A methionine just past a loop of three glycines marked this site on the bacterial nucleoid-associated protein IVW54_07035, with a strand on one side and helices close by. The binder was an antibody Fv. A structure prediction model supplied every structure and every effect on binding described here, and nothing was measured.

The target sequence was: MSDDLESGRPNFDIGSLLKQAQELQGKLKQMQEQAGDKVVESSSGGGMVRATVDGLMRVRKIEIDPALLAANDKAMLEDMVVAAINDGLRRAQEIVGSEINQINPFAMLKNPGE

The starting binder was: VH: QVQLVQSGAEVKKPGSSVKVSCKASGGTFKYEVFSWVRQAPGQGLEWMGSILAVINKGNYAQKFQGRVTITADESTSTAYMELSSLRSEDTAVYYCAREEESYLDHWGQGTLVTVSS VL: DIQMTQSPSSVSASVGDRVTITCRASQGNSYRLNWYQQKPGKAPKLLIYAASSLQSGVPSRFSGSGSGTDFTLTISSLQPEDFATYYCQQAGTYMTFGQGTKVEIK

The two are predicted to dock like this:
């Protein structure tokens, strides 16, 4: 497969591996910068609280049904806001993680685990 | 543990309304979310809407908006689903279910509603 | 307005077989995907929530996987009590069920 097998060293040189690592780092940075455009909606309380969360794990918006505010139950409101946000964060993390896995750039670093 | 017991089977004429009850026990009811799901004979499951009991305001699937009303009565720990302007295609088993973190972990036994002339 | 499509609509299998059911969402934010089992004349029963979490009391031969738009329910070794219809369901403010997959005895 490679002319370097007789030297007893891996089929690569240090400069080439470093360049591949830099290109991978650049691709991951670009994906991270674009993650903010990935948004998800989540909810709690049967839709009484809705959250919009992006791929940078930022909460962009919270929408609370006026009926929940009118109930005047601070503890319930706080619990539902926490639940909607945490659900949104989990969903955003899965979407970003799924897109990173689909690229799978580490699979093309053949025999780097040496 | 949470149990959901629904009202009995009903036979209705087209154009009328039906109101199905779902009595909950074993939970707090007030802070719980209840969903209604129907299943026509030989067909799949269809979500109709949900309610947070203490708020007593339904959130409905678009298909049923304007025909379905979901309510809750804390004093009796009972959720209700009312479907109006019945048609023959509304013949189905109607289920209530308790929602936990967006999944339906406890289900009632189902209520058969038959719409026929 | 997320649509859920299950495959296959039915499968004929023997006890001991590995059965795989897939569910595809029309949009890529369906990680809150649940699986239900329904036997004739009975209410549905929750098996899997949040794509891969096994509900209490459900045998370990059931497993769920997937993310984004593509999800899988696997029964590693089919048992006689597993002949039923299986539904996937995405959940959020609105809920949507797949059309169902019937697992029948061969």
């Amino acid at each position: 497969m490679s002319d370097d097998l007789e030297s007893g060293r891996p089929n690569f040189d240090i400069g080439s591996l470093l360049k591949q690592a830099q290109e991978l780092q650049g691709k991951l940075k670009q994906m991270q910068e674009q993650a903010g455009d990935k948004v998800v909606e989540s909810s709690s309380g049967g839709g009484m609280v809705r959250a919009t969360v992006d791929g940078l794990m930022r909460v962009r918006k919270i929408e609370i049904d006026p009926a929940l505010l009118a109930a005047n139950d601070k503890a319930m409101l706080e619990d539902m806001v926490v639940a909607a946000i945490n659900d949104g964060l989990r969903r955003a993390q899965e979407i970003v993680g799924s897109e990173i896995n689909q690229i799978n750039p580490f699979a093309m670093l053949k025999n780097p685990g040496e | 543990q949470v149990q959901l017991v629904q009202s009995g089977a009903e036979v209705k004429k087209p154009g009328s309304s039906v109101k199905v009850s779902c009595k909950a026990s074993g939970g707090t009811f007030k802070y719980e979310v209840f969903s209604w799901v129907r299943q026509a004979p030989g067909q799949g499951l269809e979500w109709m809407g949900s309610i947070l009991a203490v708020i007593n305001k339904g959130n409905y699937a678009q298909k049923f908006q304007g025909r379905v009303t979901i309510t809750a009565d804390e004093s009796t720990s009972t959720a209700y689903m009312e479907l109006s302007s019945l048609r023959s295609e509304d013949t189905a088993v109607y289920y209530c279910a308790r929602e936990e973190e967006s999944y339906l972990d406890h289900w009632g036994q189902g209520t058969l509603v038959t719409v026929s002339s | 307005d997320i649509q859920m499509t299950q495959s296959p609509s039915s499968v004929s299998a023997s006890v001991g077989d590995r059965v795989t059911i897939t569910c595809r969402a029309s949009q890529g934010n369906s990680y809150r995907l649940n699986w239900y089992q329904q036997k004739p004349g009975k209410a549905p029963k929750l098996l899997i929530y949040a794509a891969s979490s096994l509900q209490s009391g459900v045998p370990s031969r059931f497993s769920g996987s997937g993310s984004g738009t593509d999800f899988t329910l696997t029964i590693s070794s089919l048992q006689p009590e597993d002949f039923a219809t299986y539904y996937c369901q995405q959940a959020g403010t609105y809920m949507t069920f797949g059309q169902g997959t019937k697992v029948e005895i061969k």

Numbering runs sequentially along each chain rather than by an antibody scheme. Binder residues are labelled heavy or light, and all others are the target's. At the start, the heavy chain covered G45, G46, M48, M76 and M80, while the light chain met R50, D87 and R91.

Trial 1 made heavy S102H in CDR-H3, where the serine had no steady hold on the target. The binder was predicted to be tighter than the starting design, and it became the running best. The histidine packed on S43 and hydrogen-bonded to both the S43 backbone and D87. Its ring, with two polar nitrogens, probably bridged strand and helix across a gap too wide for serine.

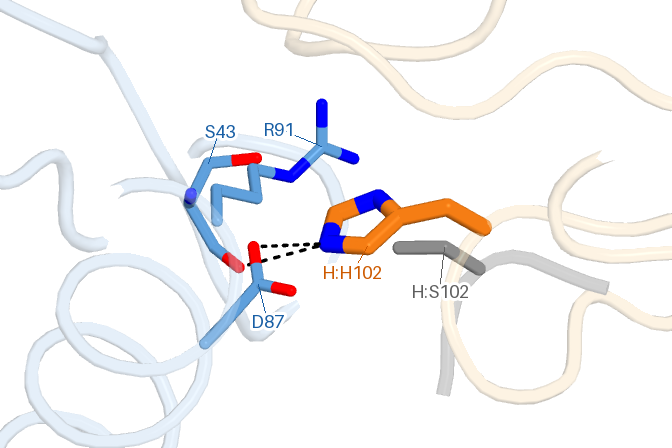
Heavy S102H is shown near S43, D87 and R91, with the old side chain gray, the new one orange and target residues blue. Dashes in these pictures mark polar contacts in a single prediction; the text counts only contacts that most of the models share.

Trial 2 made heavy H102T, replacing that link between S43 and D87. The computed effect was unfavorable, and the model could not place the binder confidently. Threonine can form hydrogen bonds but, like serine, was probably too short to reach both partners.

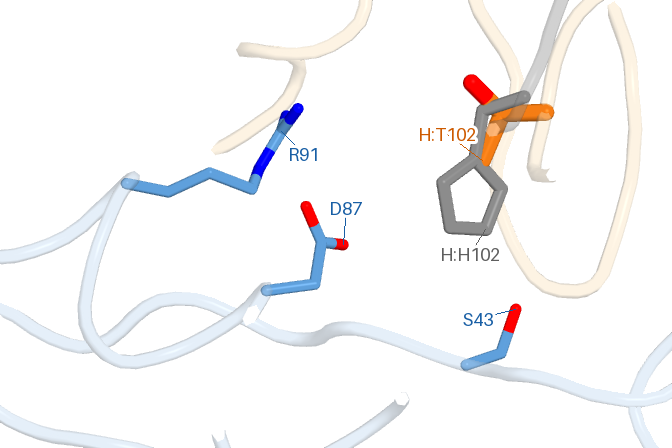
Heavy H102T is shown with target S43, D87 and R91.

Trial 3 made heavy V33F in CDR-H1, where the valine lay against G45 and G46. Relative to the running best, it was predicted to strongly disfavor complex formation. No reliable pose emerged. Glycines let a partner come right up to the backbone, so there was probably no room for a phenyl ring.

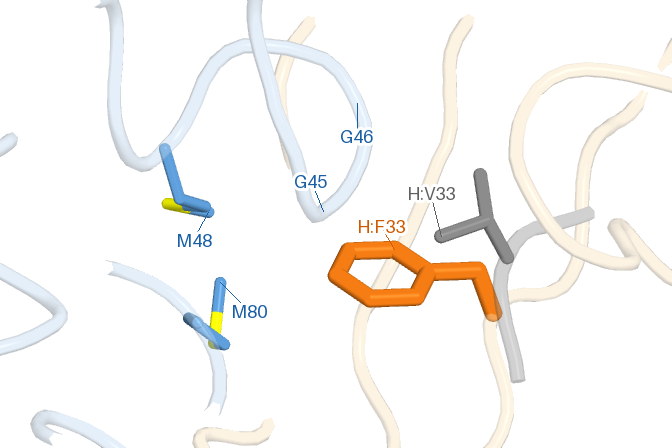
Heavy V33F is shown with target G45, G46, M48 and M80.

Trial 4 made heavy S50D in CDR-H2, at a serine that only grazed G46. Predicted binding went down sharply, and the binder's placement became uncertain. A carboxylate is costly to bury without a positive partner, and the glycine loop presumably offered it little compensation.

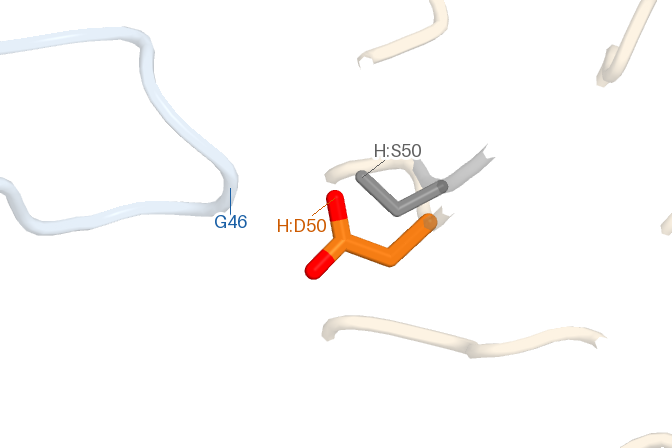
Heavy S50D is shown beside target G46.

Trial 5 combined heavy L52G with light Y31S. The leucine, in CDR-H2, had packed on G45, M48 and M80, and the tyrosine, in CDR-L1, on R91. The pair was predicted to underperform the running best by a wide margin, with no trustworthy pose. Both mutations removed packing surface, so neither could be singled out.

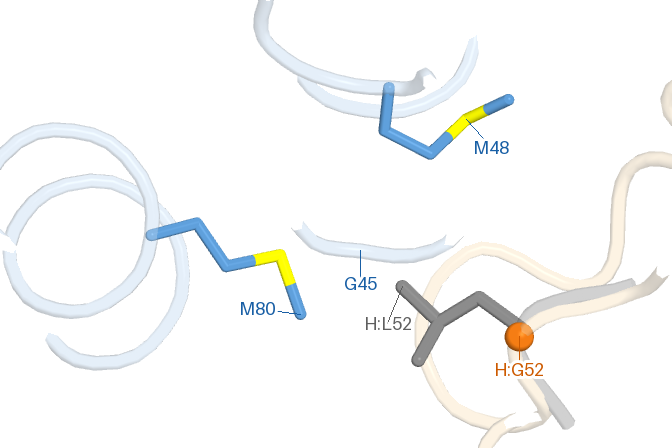
Heavy L52G, laid onto the earlier design's pose, is shown with target G45, M48 and M80.

Trial 6 made heavy L52V alone, shortening the leucine that touched G45 and the two methionines. The binder was predicted to be much looser than the running best, and the model settled on no clear arrangement. Being hydrophobic was apparently not enough: valine branches close to the backbone and probably lacked the reach to fill this space.

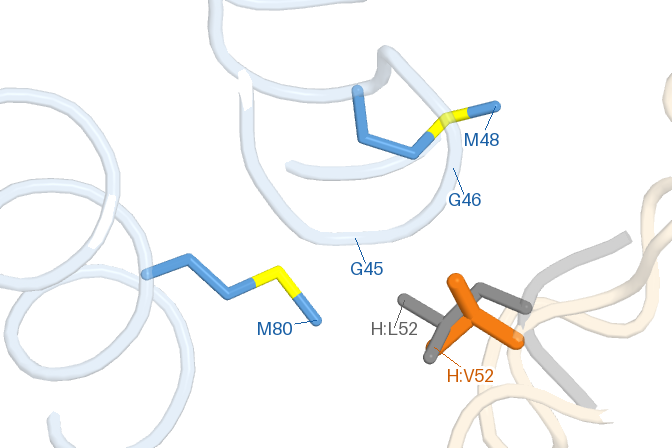
Heavy L52V is shown with target G45, G46, M48 and M80.

Trial 7 made heavy H102P, changing the histidine that bonded to S43 and D87. The modelled effect was unfavorable, and the complex was poorly defined. Proline cannot make side-chain hydrogen bonds, and it may also have constrained the loop.

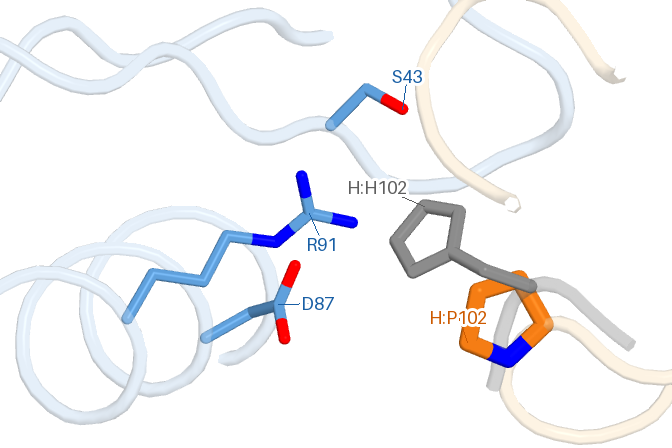
Heavy H102P is shown with target S43, D87 and R91.

Trial 8 paired heavy L52H with light S30T. The leucine sat on G45, M48 and M80, while the CDR-L1 serine merely brushed V40 and R91. Together the mutations were predicted to strongly disfavor complex formation, and no dependable pose was found. A polar ring among methionines was a plausible cause, consistent with a need for leucine's shape and nonpolar surface, but the light-chain mutation could not be excluded.

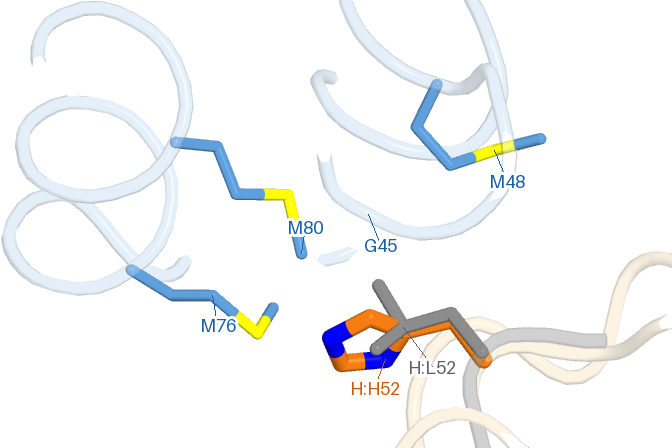
Heavy L52H is shown with target G45, M48, M76 and M80.

Trial 9 made light A91W in CDR-L3, where the alanine's backbone hydrogen-bonded to target R91. Predicted binding went down. The tryptophan formed a hydrogen bond to S43, but the bond to R91 was gone. Accommodating so large a ring may have cost more than the new contact returned.

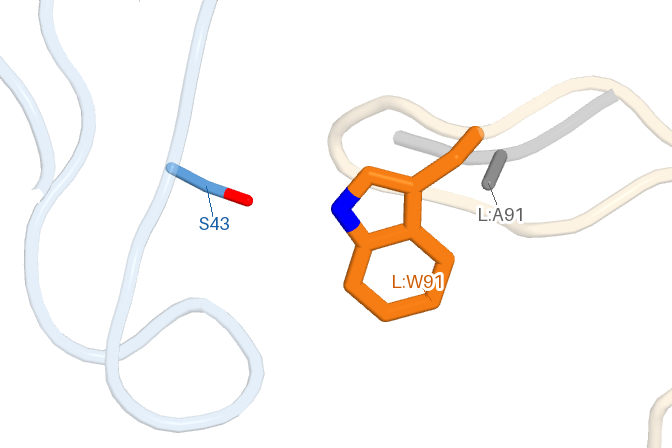
Light A91W is shown beside target S43.

Trial 10 made light G92N, at the neighboring glycine, which had only faint contact with S43. It was predicted to outperform the running best by a large margin and was carried forward. The asparagine hydrogen-bonded to the backbones of E41 and S43 and to the S43 side chain, and packed on S42 and R91. Nearby, light Y31 gained packing on R90, and light T93 traded packing on R50 for a hydrogen bond to S43. An amide both donates and accepts hydrogen bonds, which probably suited the exposed backbone of this strand.

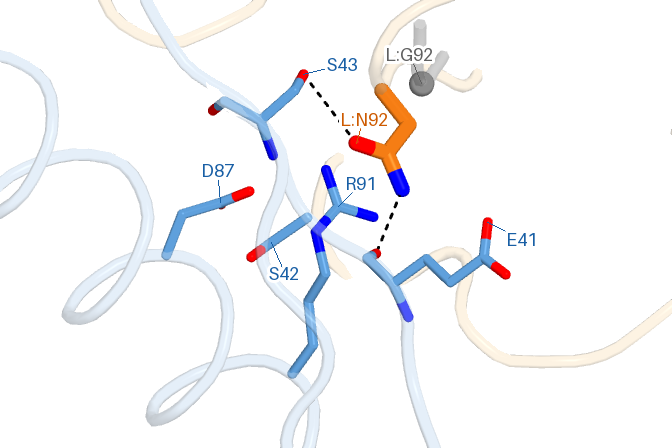
Light G92N is shown with target E41, S42, S43, D87 and R91.

Trial 11 made heavy K57A in CDR-H2, removing a lysine that packed on D65 and formed a salt bridge with it. The binder was predicted to be on par with the running best, and the mutation was not kept. The alanine just skimmed M48 and A67. Heavy N59 gained a bond to the G46 backbone and light T93 packed on G47, while light Y31 left R90. The salt bridge may have been worth little, as is common near solvent, or these shifts may have offset its loss.

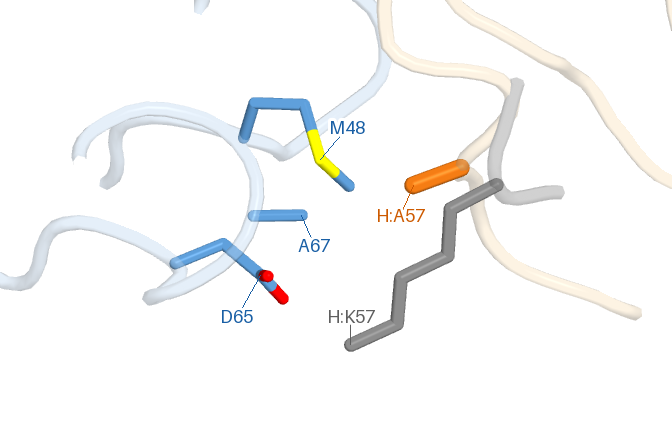
Heavy K57A is shown with target M48, D65 and A67.

Trial 12 combined heavy K57A with light T93V, replacing the lysine paired with D65 and the CDR-L3 threonine that hydrogen-bonded to S43. The computed effect was favorable, and both mutations entered the running best. The alanine packed on M48 and the valine on G47 and R50. Heavy N59 gained bonds to R50 and the G46 backbone, and light S30 to the E41 backbone. In exchange, light A91 lost its bond to R91, light N92 its bond to the S43 backbone, and light Y31 its packing on R90.

Because heavy K57A alone had made little difference, the valine probably supplied the gain, at least alongside that alanine. Swapping a hydroxyl for a methyl may have suited the nonpolar surface of G47 and the R50 stem.

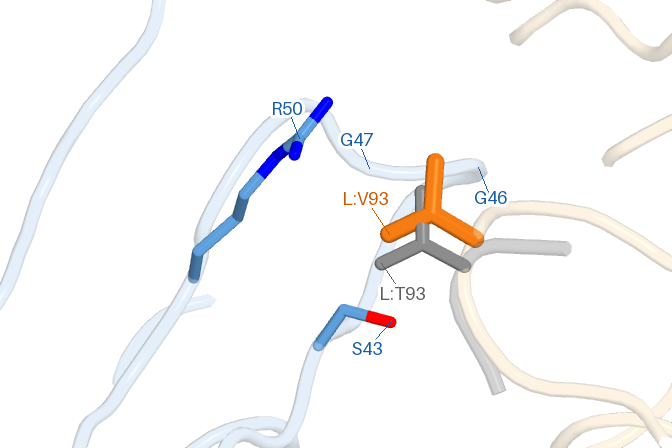
Light T93V is shown with target S43, G46, G47 and R50.

Trial 13 paired heavy F29R with light R32Y. The CDR-H1 phenylalanine had no lasting target contact. The CDR-L1 arginine formed salt bridges with D87 and E94, bonded to the D87 backbone and packed on R91, but lay near the like charges of R90 and R91. The pair was predicted to leave complex formation about unchanged and was not kept. Heavy R29 made no steady contact either, while light Y32 hydrogen-bonded to D87 and packed on D87 and R91. Heavy Y31 switched its bond from D73 to D79, and heavy E101 lost a salt bridge with R90. Relief of repulsion may have balanced the lost attractions, though neither mutation was tested alone.

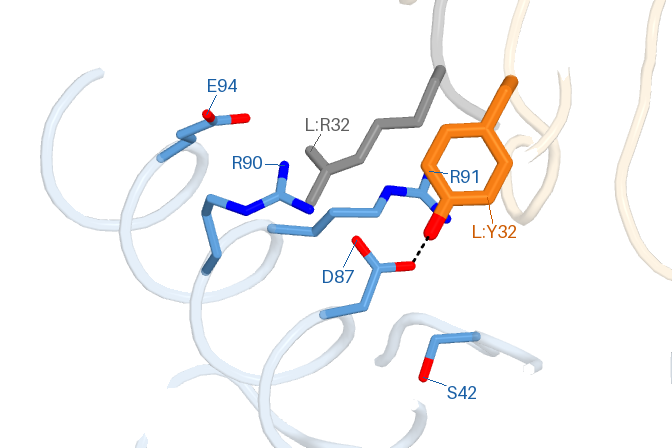
Light R32Y is shown with target S42, D87, R90, R91 and E94.

Trial 14 made light N29I in CDR-L1, where the asparagine's backbone hydrogen-bonded to R91. Predicted binding fell steeply, and the model gave no convincing pose. A backbone contact does not by itself explain a side-chain preference, but the asparagine may have helped hold the loop in shape.

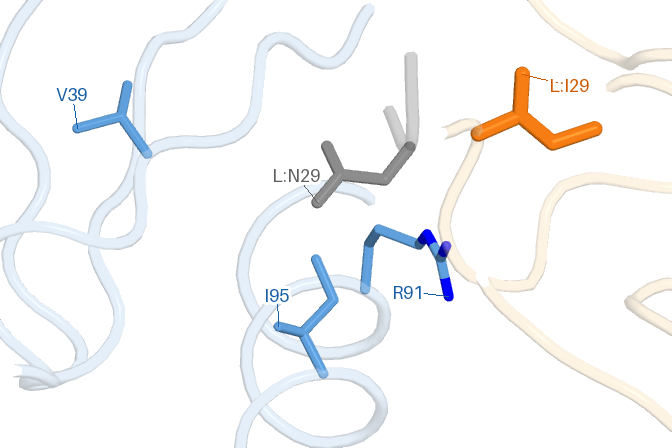
Light N29I, laid onto the earlier design's pose, is shown with target V39, R91 and I95.

Trial 15 made light N29S, putting a smaller polar residue at the same contact with R91. It was predicted to underperform the running best. The serine hardly reached R91, and the bonds from light S30 to E41 and heavy E101 to R90 disappeared, although light N92 gained contacts with S42 and S43. This too fitted a loop-shaping role for asparagine, which serine may have filled better than isoleucine.

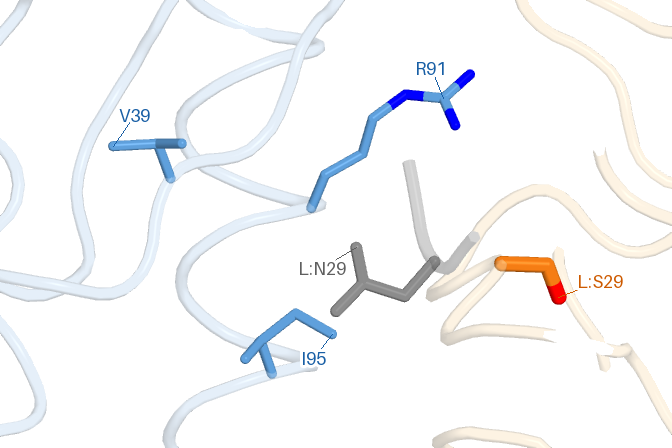
Light N29S is shown with target V39, R91 and I95.

Trial 16 made heavy Y31W in CDR-H1, where the tyrosine hydrogen-bonded to D73 and packed on M76. The binder was predicted to be much looser than the running best. The tryptophan packed on D73, M76 and M80 but made no bond to D73. Light A91 regained its bond to R91, yet the links from heavy E101 to R90, light S30 to E41 and light R32 to E94 were lost. The larger ring may have shifted the whole Fv, gaining local packing at the expense of distant polar contacts.

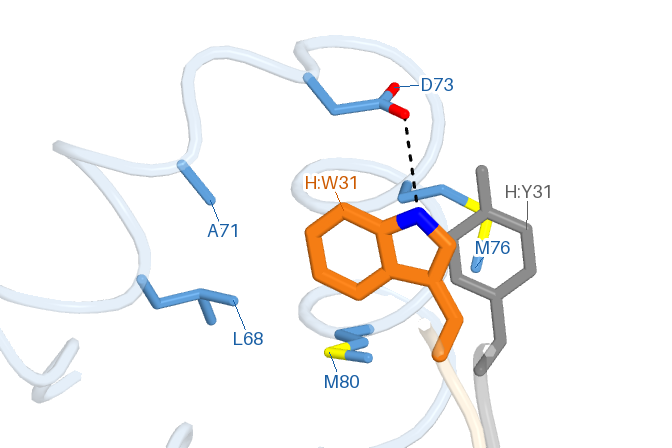
Heavy Y31W is shown with target L68, A71, D73, M76 and M80.

Trial 17 made heavy H102V at the histidine spanning S43 and D87. The computed effect was strongly unfavorable. The valine scarcely touched S43 and made neither hydrogen bond. Heavy A57 also lost M48 and heavy N59 lost R50, although light N92 gained contacts with S42 and S43. Like serine, threonine and proline, valine probably could not bridge the gap.

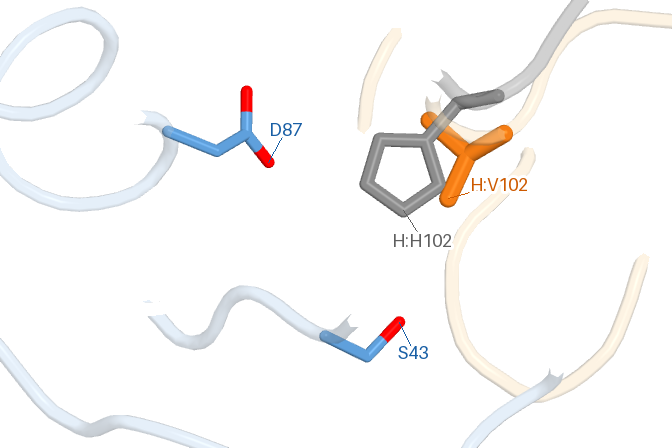
Heavy H102V is shown with target S43 and D87.

The best design overall came from trial 12 and carried heavy S102H, heavy K57A, light G92N and light T93V. It was predicted to bind far better than the start, with moderate confidence in the modelled interface.

Its sequence was: VH: QVQLVQSGAEVKKPGSSVKVSCKASGGTFKYEVFSWVRQAPGQGLEWMGSILAVINAGNYAQKFQGRVTITADESTSTAYMELSSLRSEDTAVYYCAREEEHYLDHWGQGTLVTVSS VL: DIQMTQSPSSVSASVGDRVTITCRASQGNSYRLNWYQQKPGKAPKLLIYAASSLQSGVPSRFSGSGSGTDFTLTISSLQPEDFATYYCQQANVYMTFGQGTKVEIK

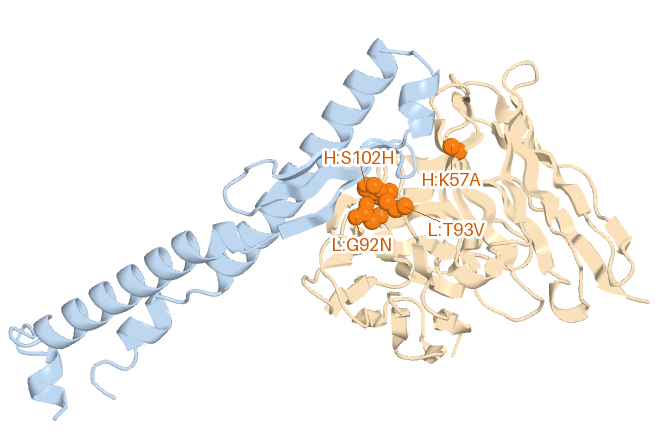
The whole final complex is shown with the target pale blue, the binder pale orange and the side chains that differ from the start as orange spheres.

For this target, the predictions favored polar side chains able to reach the E41–S43 strand: asparagine at light 92, and histidine at heavy 102, which also reached D87. Around the glycine loop and methionines they favored closely fitted hydrophobic residues, namely valine at heavy 33, leucine at heavy 52 and probably valine at light 93. Tyrosine was preferred at heavy 31, facing D73 and M76, and asparagine at light 29, beside R91. The salt bridge from heavy 57 to D65 appeared dispensable. The predictions argued against larger rings at heavy 31, heavy 33 and light 91, a negative charge at heavy 50, and shorter side chains at heavy 52 and heavy 102.